# Substitutions in a minibinder against MraZ

The target is the transcriptional regulator MraZ: MFMGEFHHAIDSKGRLIIPSKFRQEIGDSFVITRGMDGCLFGYPMDQWNKLEAQLDKLPLTKKDARAFTRFFYSAATEVEFDKQGRINLSAPLIKFAKLQKNCVVVGVSDRIEIWDAENWDKFSEEAEENFEDISEKMTDFDF

The starting binder is: GPPTPAERAALQRAIDALFDRLEARYRGHPRARRAARALRRLMPRYSFAYRLFLYLELAVYEQDPDAIIRIHRHEVRRLQ

The two are predicted to dock like this:
């Protein structure tokens, strides 16, 4: 289980240290994929394999299975740690997540997330409470 | 290319079945059930590919109410 947040800078070559706490659970490599709104997801290979297994369980025609497989892999890149515990993020992934210099690596149960530090600072735990309220308010004003 | 209407319908059926199970499973767990209902309402806002990823993640953790709550919390942060 991944927990905590760790601040690291991305270097000029796009390399970012992943905390040793997380590396111990990940092993030698993991899968980076695009998240939403300025973050990347990182999955250990065993977790990635569980997602693949759930995809295989969908009651799909062969055509739909090929399409869903394409969508599942299209955003994903396997990365490996170097001897210093860094991963190399491609320019498209850096641009997608808008990573500038300071990054936050966050544990989210069975994945990690990589955020631009300024975007991370804009998060608020009140969003969960406000989200529940927003959903109920919109229902109350049926027109 | 982009997903076809049949592919969208197939994913939607899988999503509906999953949330029907989550809401029934967590009838006695108000926070997890509320999180599942909120996540269900969020699903249409995502791209096809991201809906597929979120569906698969929720299916992996179907029996873990704390995971459902954490996933909901992170999705709320993401939409701001």
């Amino acid at each position: 289980m991944f927990m905590g947040e760790f601040h690291h800078a991305i270097d000029s070559k796009g390399r970012l240290i992943i905390p040793s706490k997380f590396r111990q659970e990940i092993g030698d490599s993991f899968v980076i994929t695009r998240g939403m709104d300025g973050c990347l997801f990182g999955y250990p290979m065993d977790q990635w394999n569980k997602l693949e297994a759930q995809l295989d369980k969908l009651p799909l025609t062969k055509k739909d299975a090929r399409a869903f497989t394409r969508f599942f892999y299209s955003a994903a890149t396997e990365v490996e740690f170097d001897k210093q515990g860094r991963i190399n993020l491609s320019a498209p992934l850096i641009k997608f997540a808008k990573l500038q210099k300071n990054c936050v690596v966050v544990g989210v149960s069975d994945r990690i997330e990589i955020w631009d530090a300024e975007n991370w600072d804009k998060f608020s735990e009140e969003a969960e409470e406000n989200f529940e309220d927003i959903s109920e308010k919109m229902t109350d004003f049926d027109f | 290319g982009p997903p076809t209407p049949a592919e969208r319908a197939a994913l939607q059926r899988a999503i509906d079945a999953l949330f029907d199970r989550l809401e029934a499973r967590y009838r006695g767990h108000p926070r997890a059930r509320r999180a599942a209902r909120a996540l269900r309402r969020l699903m249409p806002r995502y791209s096809f590919a991201y809906r597929l990823f979120l569906y698969l993640e929720l299916a992996v953790y179907e029996q873990d109410p704390d995971a459902i709550i954490r996933i909901h919390r992170h999705e709320v942060r993401r939409l701001q």

All structures and binding outcomes here are computed predictions, not measurements.

## The hydrophobic face of helices 1 and 3

Does L to Q at position 11 affect how the binder binds the target?

Result: It seems to, as predicted binding weakens greatly. L11, in binder helix 1, rests against target F68. With glutamine there, the model cannot place the binder reliably. A polar amide is probably a poor replacement for leucine beside an aromatic ring. The starting design remains the running best.

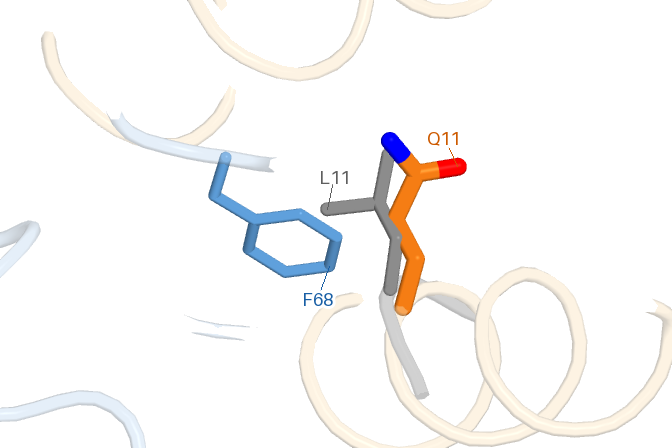
L to Q at position 11 beside target F68, laid onto the earlier pose, with the old side chain gray, the new one orange and target residues blue, as in all close-ups. Dashes in these pictures mark polar contacts in a single prediction; the text follows the consensus of the predictions, so the two can differ.

Do L to N at position 56 and R to I at position 73 bring about stronger binding than that of the running best?

Result: No, modelled binding is far weaker, and neither is kept. L56, in binder helix 3, nestles among target L51, Q54, L55 and F72, while R73, in helix 4, has no consistent partner. The variant has no dependable pose. Putting asparagine into a largely nonpolar patch is the likelier cause, though the pair does not separate the two effects.

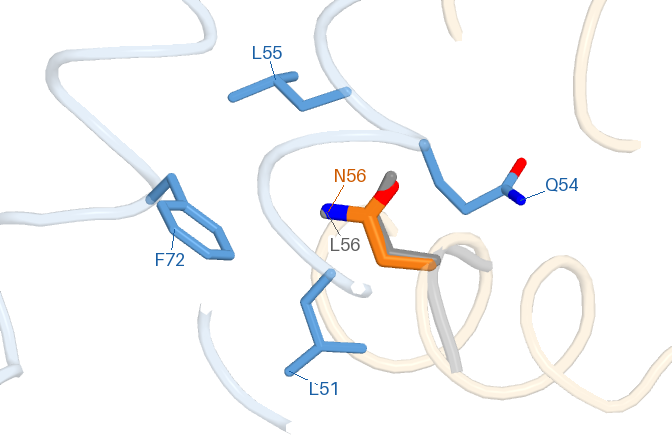
L to N at position 56, laid onto the earlier pose, with target L51, Q54, L55 and F72.

Does combining E to M at position 57 with V to W at position 76 raise binding?

Result: It doesn't; it lowers predicted binding sharply. Binder E57, in helix 3, forms a salt bridge with target R111, and V76, in helix 4, lies against target F131. After the change, the binder's placement is uncertain. Methionine cannot make that bridge, and tryptophan may be too bulky for its site, so either could be responsible. Both are dropped.

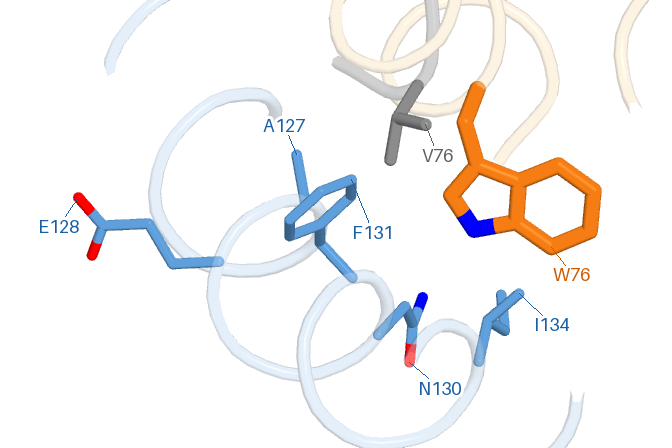
V to W at position 76, near target A127, F131 and I134.

Does F to Y at position 53 make a difference to binding?

Result: It doesn't appear to; the prediction is about the same. Binder F53, in helix 3, meets target W48 and F72. Tyrosine keeps both contacts, reaches target T33 and G35, and hydrogen-bonds to the backbone of F72. The shared ring presumably does the main work, and the new bond may only repay the cost of burying a hydroxyl. Phenylalanine stays.

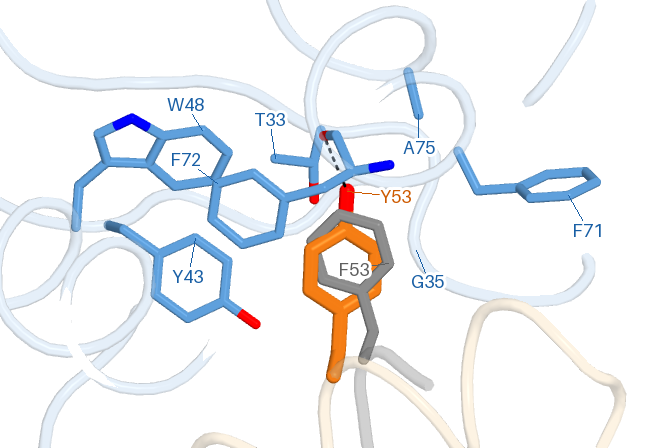
F to Y at position 53, among target T33, G35, W48 and F72.

Do L to F at position 11 and F to R at position 48 give stronger binding than the running best has?

Result: No, computed binding falls a long way. Binder L11 touches target F68, and F48, in helix 3, covers both F68 and F71. The variant yields no trustworthy arrangement of the two proteins. Arginine brings a charge to an aromatic patch, and phenylalanine at position 11 could crowd it, but their shares in the loss are unknown. The starting design stands.

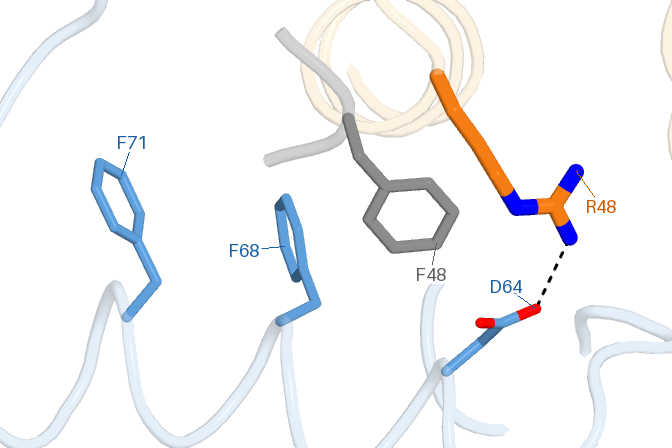
F to R at position 48, with target D64, F68 and F71.

## Around target V108 to R111

Does pairing S to D at position 47 with H to R at position 74 raise binding?

Result: It does, by a large predicted margin. Binder position 47, in a loop, has no stable target contact with either residue. Position 74, in helix 4, leans on target V108 before and after, and arginine also comes close to the like-charged target R111. Elsewhere, binder Y50 gains contact with R111, binder R70 forms a salt bridge with target D110, and binder E57 loses its bridge to R111.

The direct contacts do not explain the gain. It may come from this rearrangement of neighbours, and neither substitution can be credited alone. Both are carried forward in the new running best.

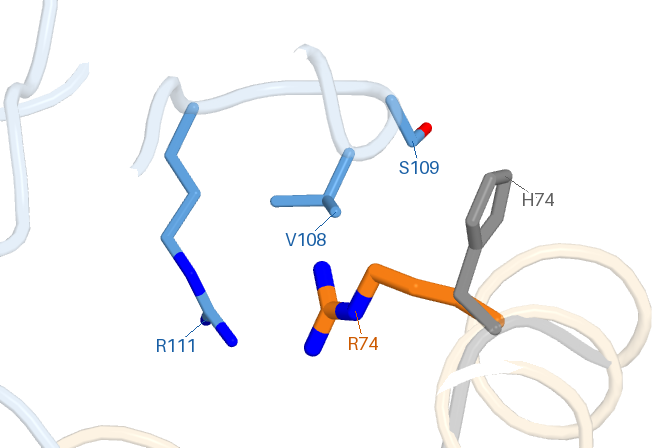
H to R at position 74, with the old binder laid onto the new pose beside target V108, S109 and R111.

Does E to V at position 57 alter the binder's hold on the target?

Result: It seems to, with a steep drop in predicted binding. In the running best, binder E57 sits near the negative target D110, so removing its charge might look helpful. Yet the valine variant cannot be positioned with confidence. The contacts do not account for this, although valine's branched side chain may suit helix 3 poorly. E57 is retained.

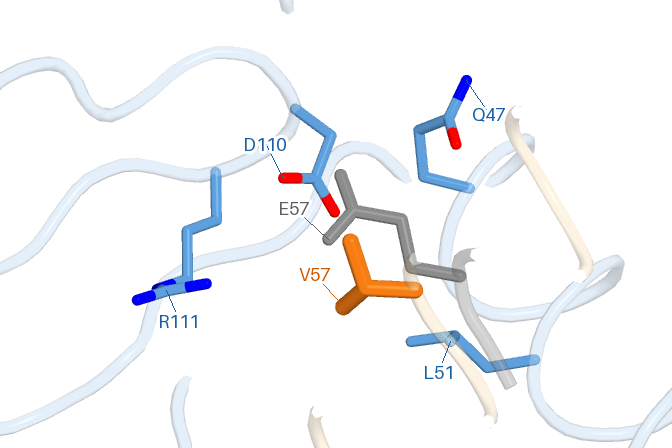
E to V at position 57, near target Q47, L51, D110 and R111.

Does R to Q at position 70 bring about stronger binding than that of the running best?

Result: No, modelled binding weakens. Binder R70, in helix 4, touches target M1 and S109, hydrogen-bonds to S109 and pairs with the charge of D110. Glutamine holds no lasting contact, probably because it is shorter and neutral. Binder Y50 also loses its packing against target R111, while binder Q80 picks up target A127. Arginine stays.

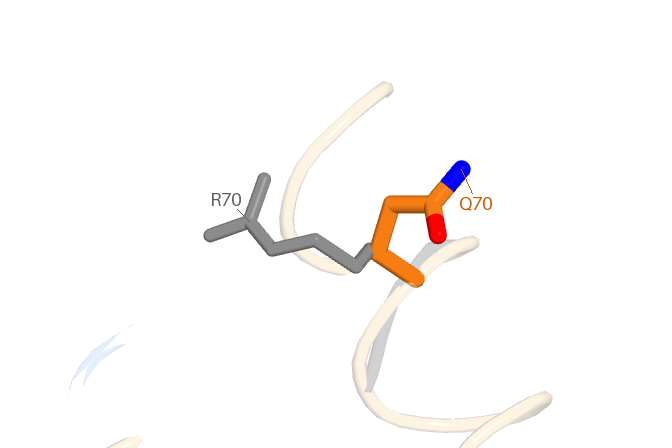
R to Q at position 70, with the old binder laid onto the new pose and no target residue close enough to draw.

## Along helix 3

Does L to K at position 56 raise binding?

Result: It doesn't; predicted binding is much lower, and leucine is kept. Binder L56 fits against target Q54, L55 and F72, whereas the lysine variant finds no reliable pose. This substitution comes alone, so the loss belongs to position 56. Together with the earlier asparagine variant, it suggests that this site needs a nonpolar side chain.

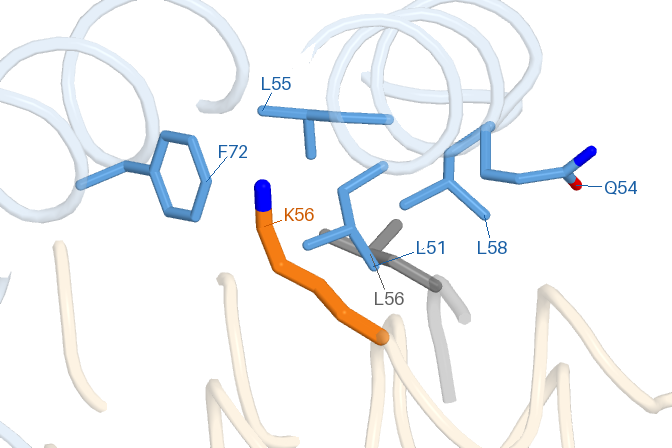
L to K at position 56, among target L51, Q54, L55, L58 and F72.

Do Y to Q at position 50 and R to H at position 74 affect binding?

Result: They seem to, as computed binding declines. Binder Y50 spans target M36, F41 and R111 and hydrogen-bonds to R111, while glutamine keeps only M36. The restored H74 stays on target V108 and hydrogen-bonds to R111 and E113. Among other shifts, binder E57 regains its bridge to target R111 and binder R70 loses its bridge to D110. Either the missing ring or the altered charge pairing could matter. Neither substitution is kept.

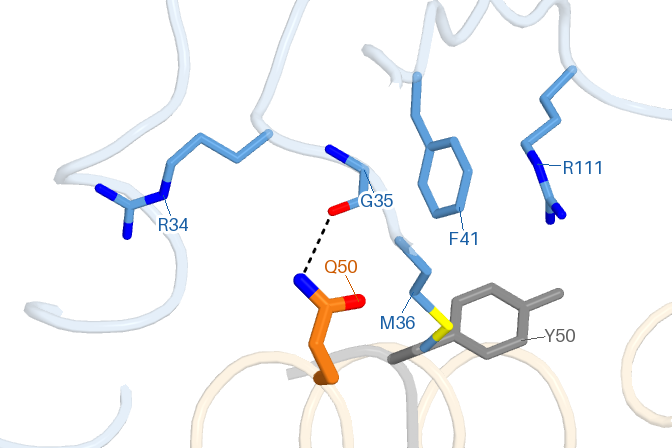
Y to Q at position 50, with target M36, F41 and R111.

Does L to I at position 52 lead to stronger binding than the running best shows?

Result: No, binding is expected to weaken. Binder L52 lies against target F68, and isoleucine touches both F68 and F71, so no lost contact explains the decline. Branching next to the backbone may fit the helix or the aromatic surface less comfortably. Touching more residues need not mean a better fit, and leucine remains.

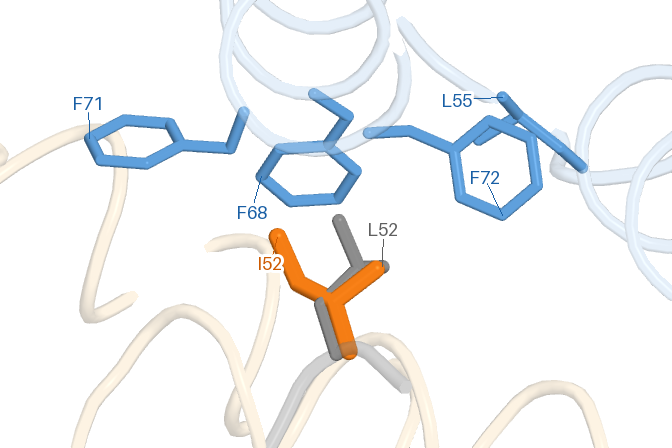
L to I at position 52, beside target L55, F68, F71 and F72.

Does A to N at position 59 increase binding?

Result: It doesn't; it lowers predicted binding. Both side chains meet target Q54, and binder R78 gains a contact with target F41, so the contacts offer no clear cause. Alanine favors helices more than asparagine does, and its small size may suit this spot. The running best keeps it.

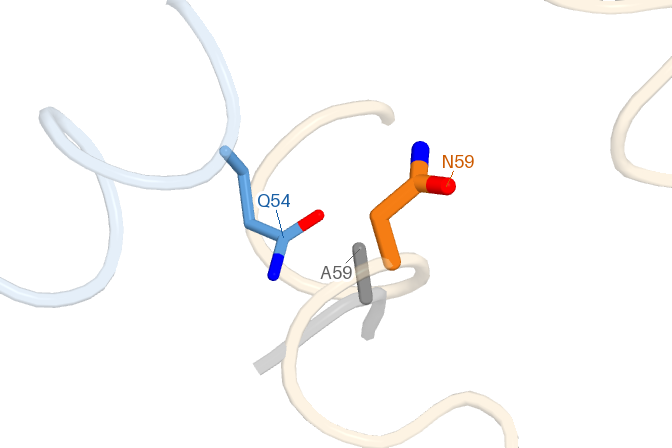
A to N at position 59, next to target Q54.

## Helix 4 and the binder's tail

Does R to V at position 70 change how the binder binds?

Result: It seems to, with modelled binding weakening. Valine only grazes target S109, giving up arginine's contact with target M1, its hydrogen bond to S109 and its salt bridge with D110. Binder Y50 and V60 also lose their packing against target R111 and Q54, respectively, and binder E7 nears the like-charged target D64. A short nonpolar side chain appears ill suited to these polar partners, and it is not adopted.

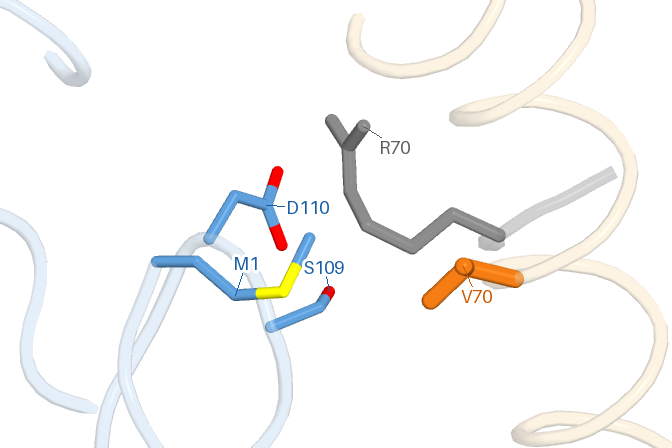
R to V at position 70, with target M1, S109 and D110.

Does V to L at position 76 bring about stronger binding than that of the running best?

Result: No; predicted binding roughly matches it. Binder V76 has no persistent target contact in this design, and leucine merely brushes target I134. The position seems peripheral enough to accept a modest nonpolar change without benefiting from it. Valine stays.

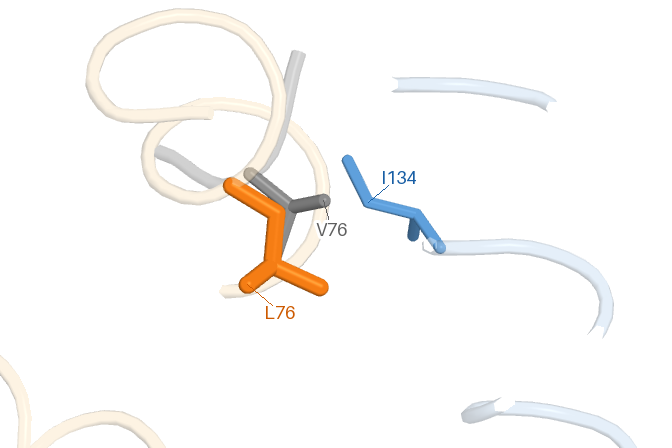
V to L at position 76, with the old binder laid onto the new pose near target I134.

Does R to H at position 70 raise binding?

Result: It doesn't; computed binding drops heavily. Histidine still touches and hydrogen-bonds to target S109, but it loses M1 and the salt bridge with D110. Glutamine, valine and histidine all lack that bridge, which points to the value of arginine's reach and charge. The contacts leave open why histidine fares worst. R70 is retained.

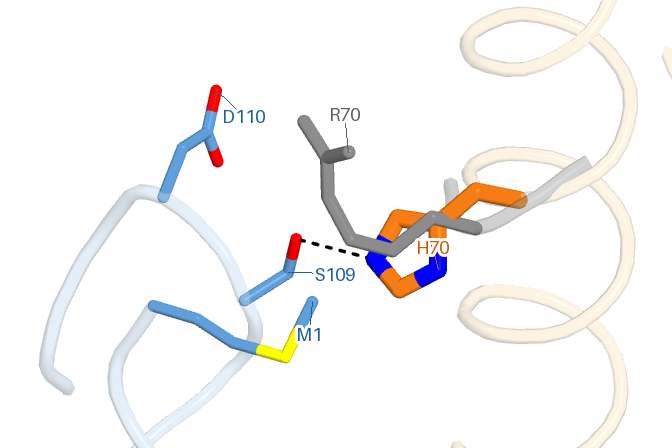
R to H at position 70, beside target M1, S109 and D110.

Do R to Y at position 45 and R to A at position 78 influence binding?

Result: They seem to, as predicted binding weakens. Binder R45, in helix 2, skims target I134, and tyrosine instead hydrogen-bonds to target K137. Binder R78, in the tail loop, touches target M36 and forms salt bridges with D37 and E113, despite lying near R111. Alanine makes only glancing contact with target F123 and A127. The lost bridges are a plausible cause, though neither substitution is tested alone. Both are set aside.

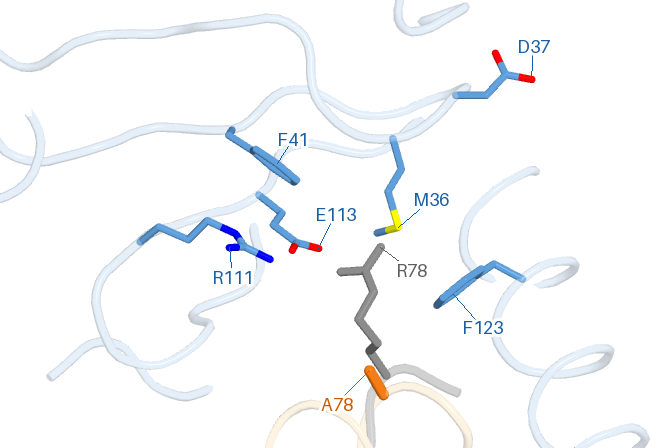
R to A at position 78, with target M36, D37, R111, E113 and F123.

## The target surface from W48 to P59

Do F to I at position 53 and R to H at position 74 produce stronger binding than that of the running best?

Result: No, modelled binding is weaker, and neither is kept. Binder F53 here reaches target T33, Y43, W48 and F72, while isoleucine meets only F41 and F72. H74 remains on target V108. Binder E57 bonds to target Y43 and R111, but binder R70 loses its bridge to D110 and Y50 its packing against R111. Isoleucine may underfill the aromatic pocket, although that cannot be separated from the return to histidine.

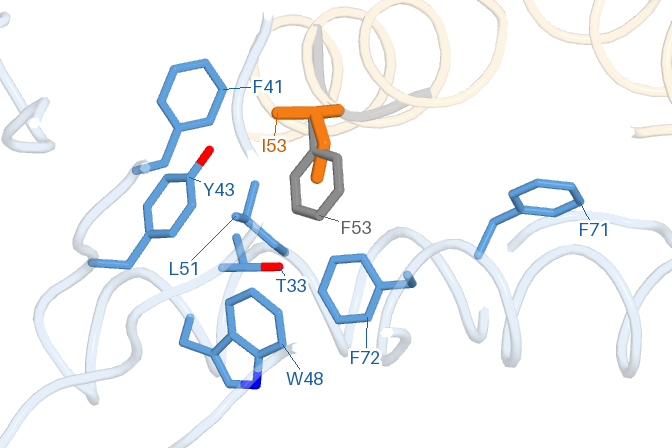
F to I at position 53, among target T33, F41, Y43, W48 and F72.

Does A to L at position 14 raise binding?

Result: It does, according to the prediction. Binder A14, in helix 1, scarcely reaches target L58, whereas leucine settles against both L58 and P59. Binder R78 loses its contact with target M36. The longer side chain probably helps by covering nonpolar surface that alanine leaves open. This variant becomes the running best.

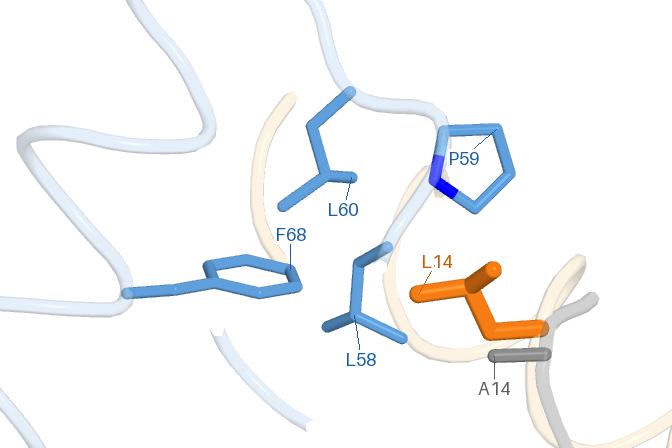
A to L at position 14, with target L58, P59, L60 and F68.

## The whole interface

The best design overall carries A to L at position 14, S to D at position 47 and H to R at position 74. It is predicted to bind far better than the start, and its interface is modelled with confidence.

Its sequence is: GPPTPAERAALQRLIDALFDRLEARYRGHPRARRAARALRRLMPRYDFAYRLFLYLELAVYEQDPDAIIRIHRREVRRLQ

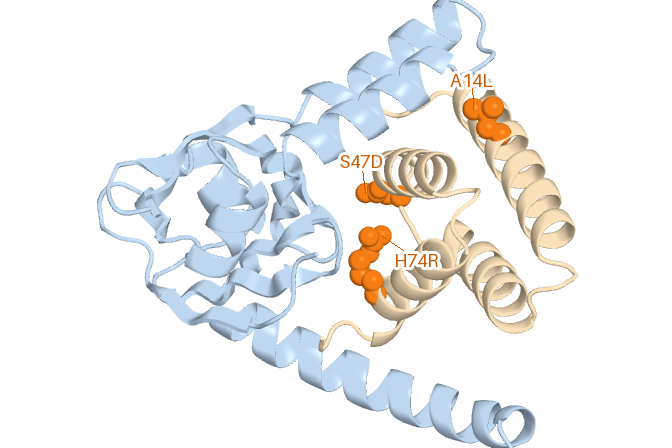
The final complex, with the target pale blue, the binder pale orange and the side chains that differ from the start as orange spheres.

What does MraZ want from a binder?

The predictions favor a well-fitted hydrophobic face on helices 1 and 3. Binder L11, F48 and L52 gather around target F68, L56 sits against target L55 and F72, and leucine at position 14 extends the face to target L58 and P59. Position 53 does about equally well with phenylalanine or tyrosine beside target W48 and F72. Tyrosine at position 50 covers target M36 and F41, though its value is inferred only from a paired change.

At the polar part of the site, the predictions favor arginine at position 70, which can reach target S109 and D110, even though only its contact with M1 persists in the final model. They also favor binder D47 and R74 as a pair, glutamate at position 57 and, less certainly, arginine at position 78 near target D37.

The changes to avoid, on these predictions, are polar or charged side chains at positions 11 and 56 and probably 48, shorter replacements for R70, isoleucine at position 52, valine at position 57 and asparagine at position 59.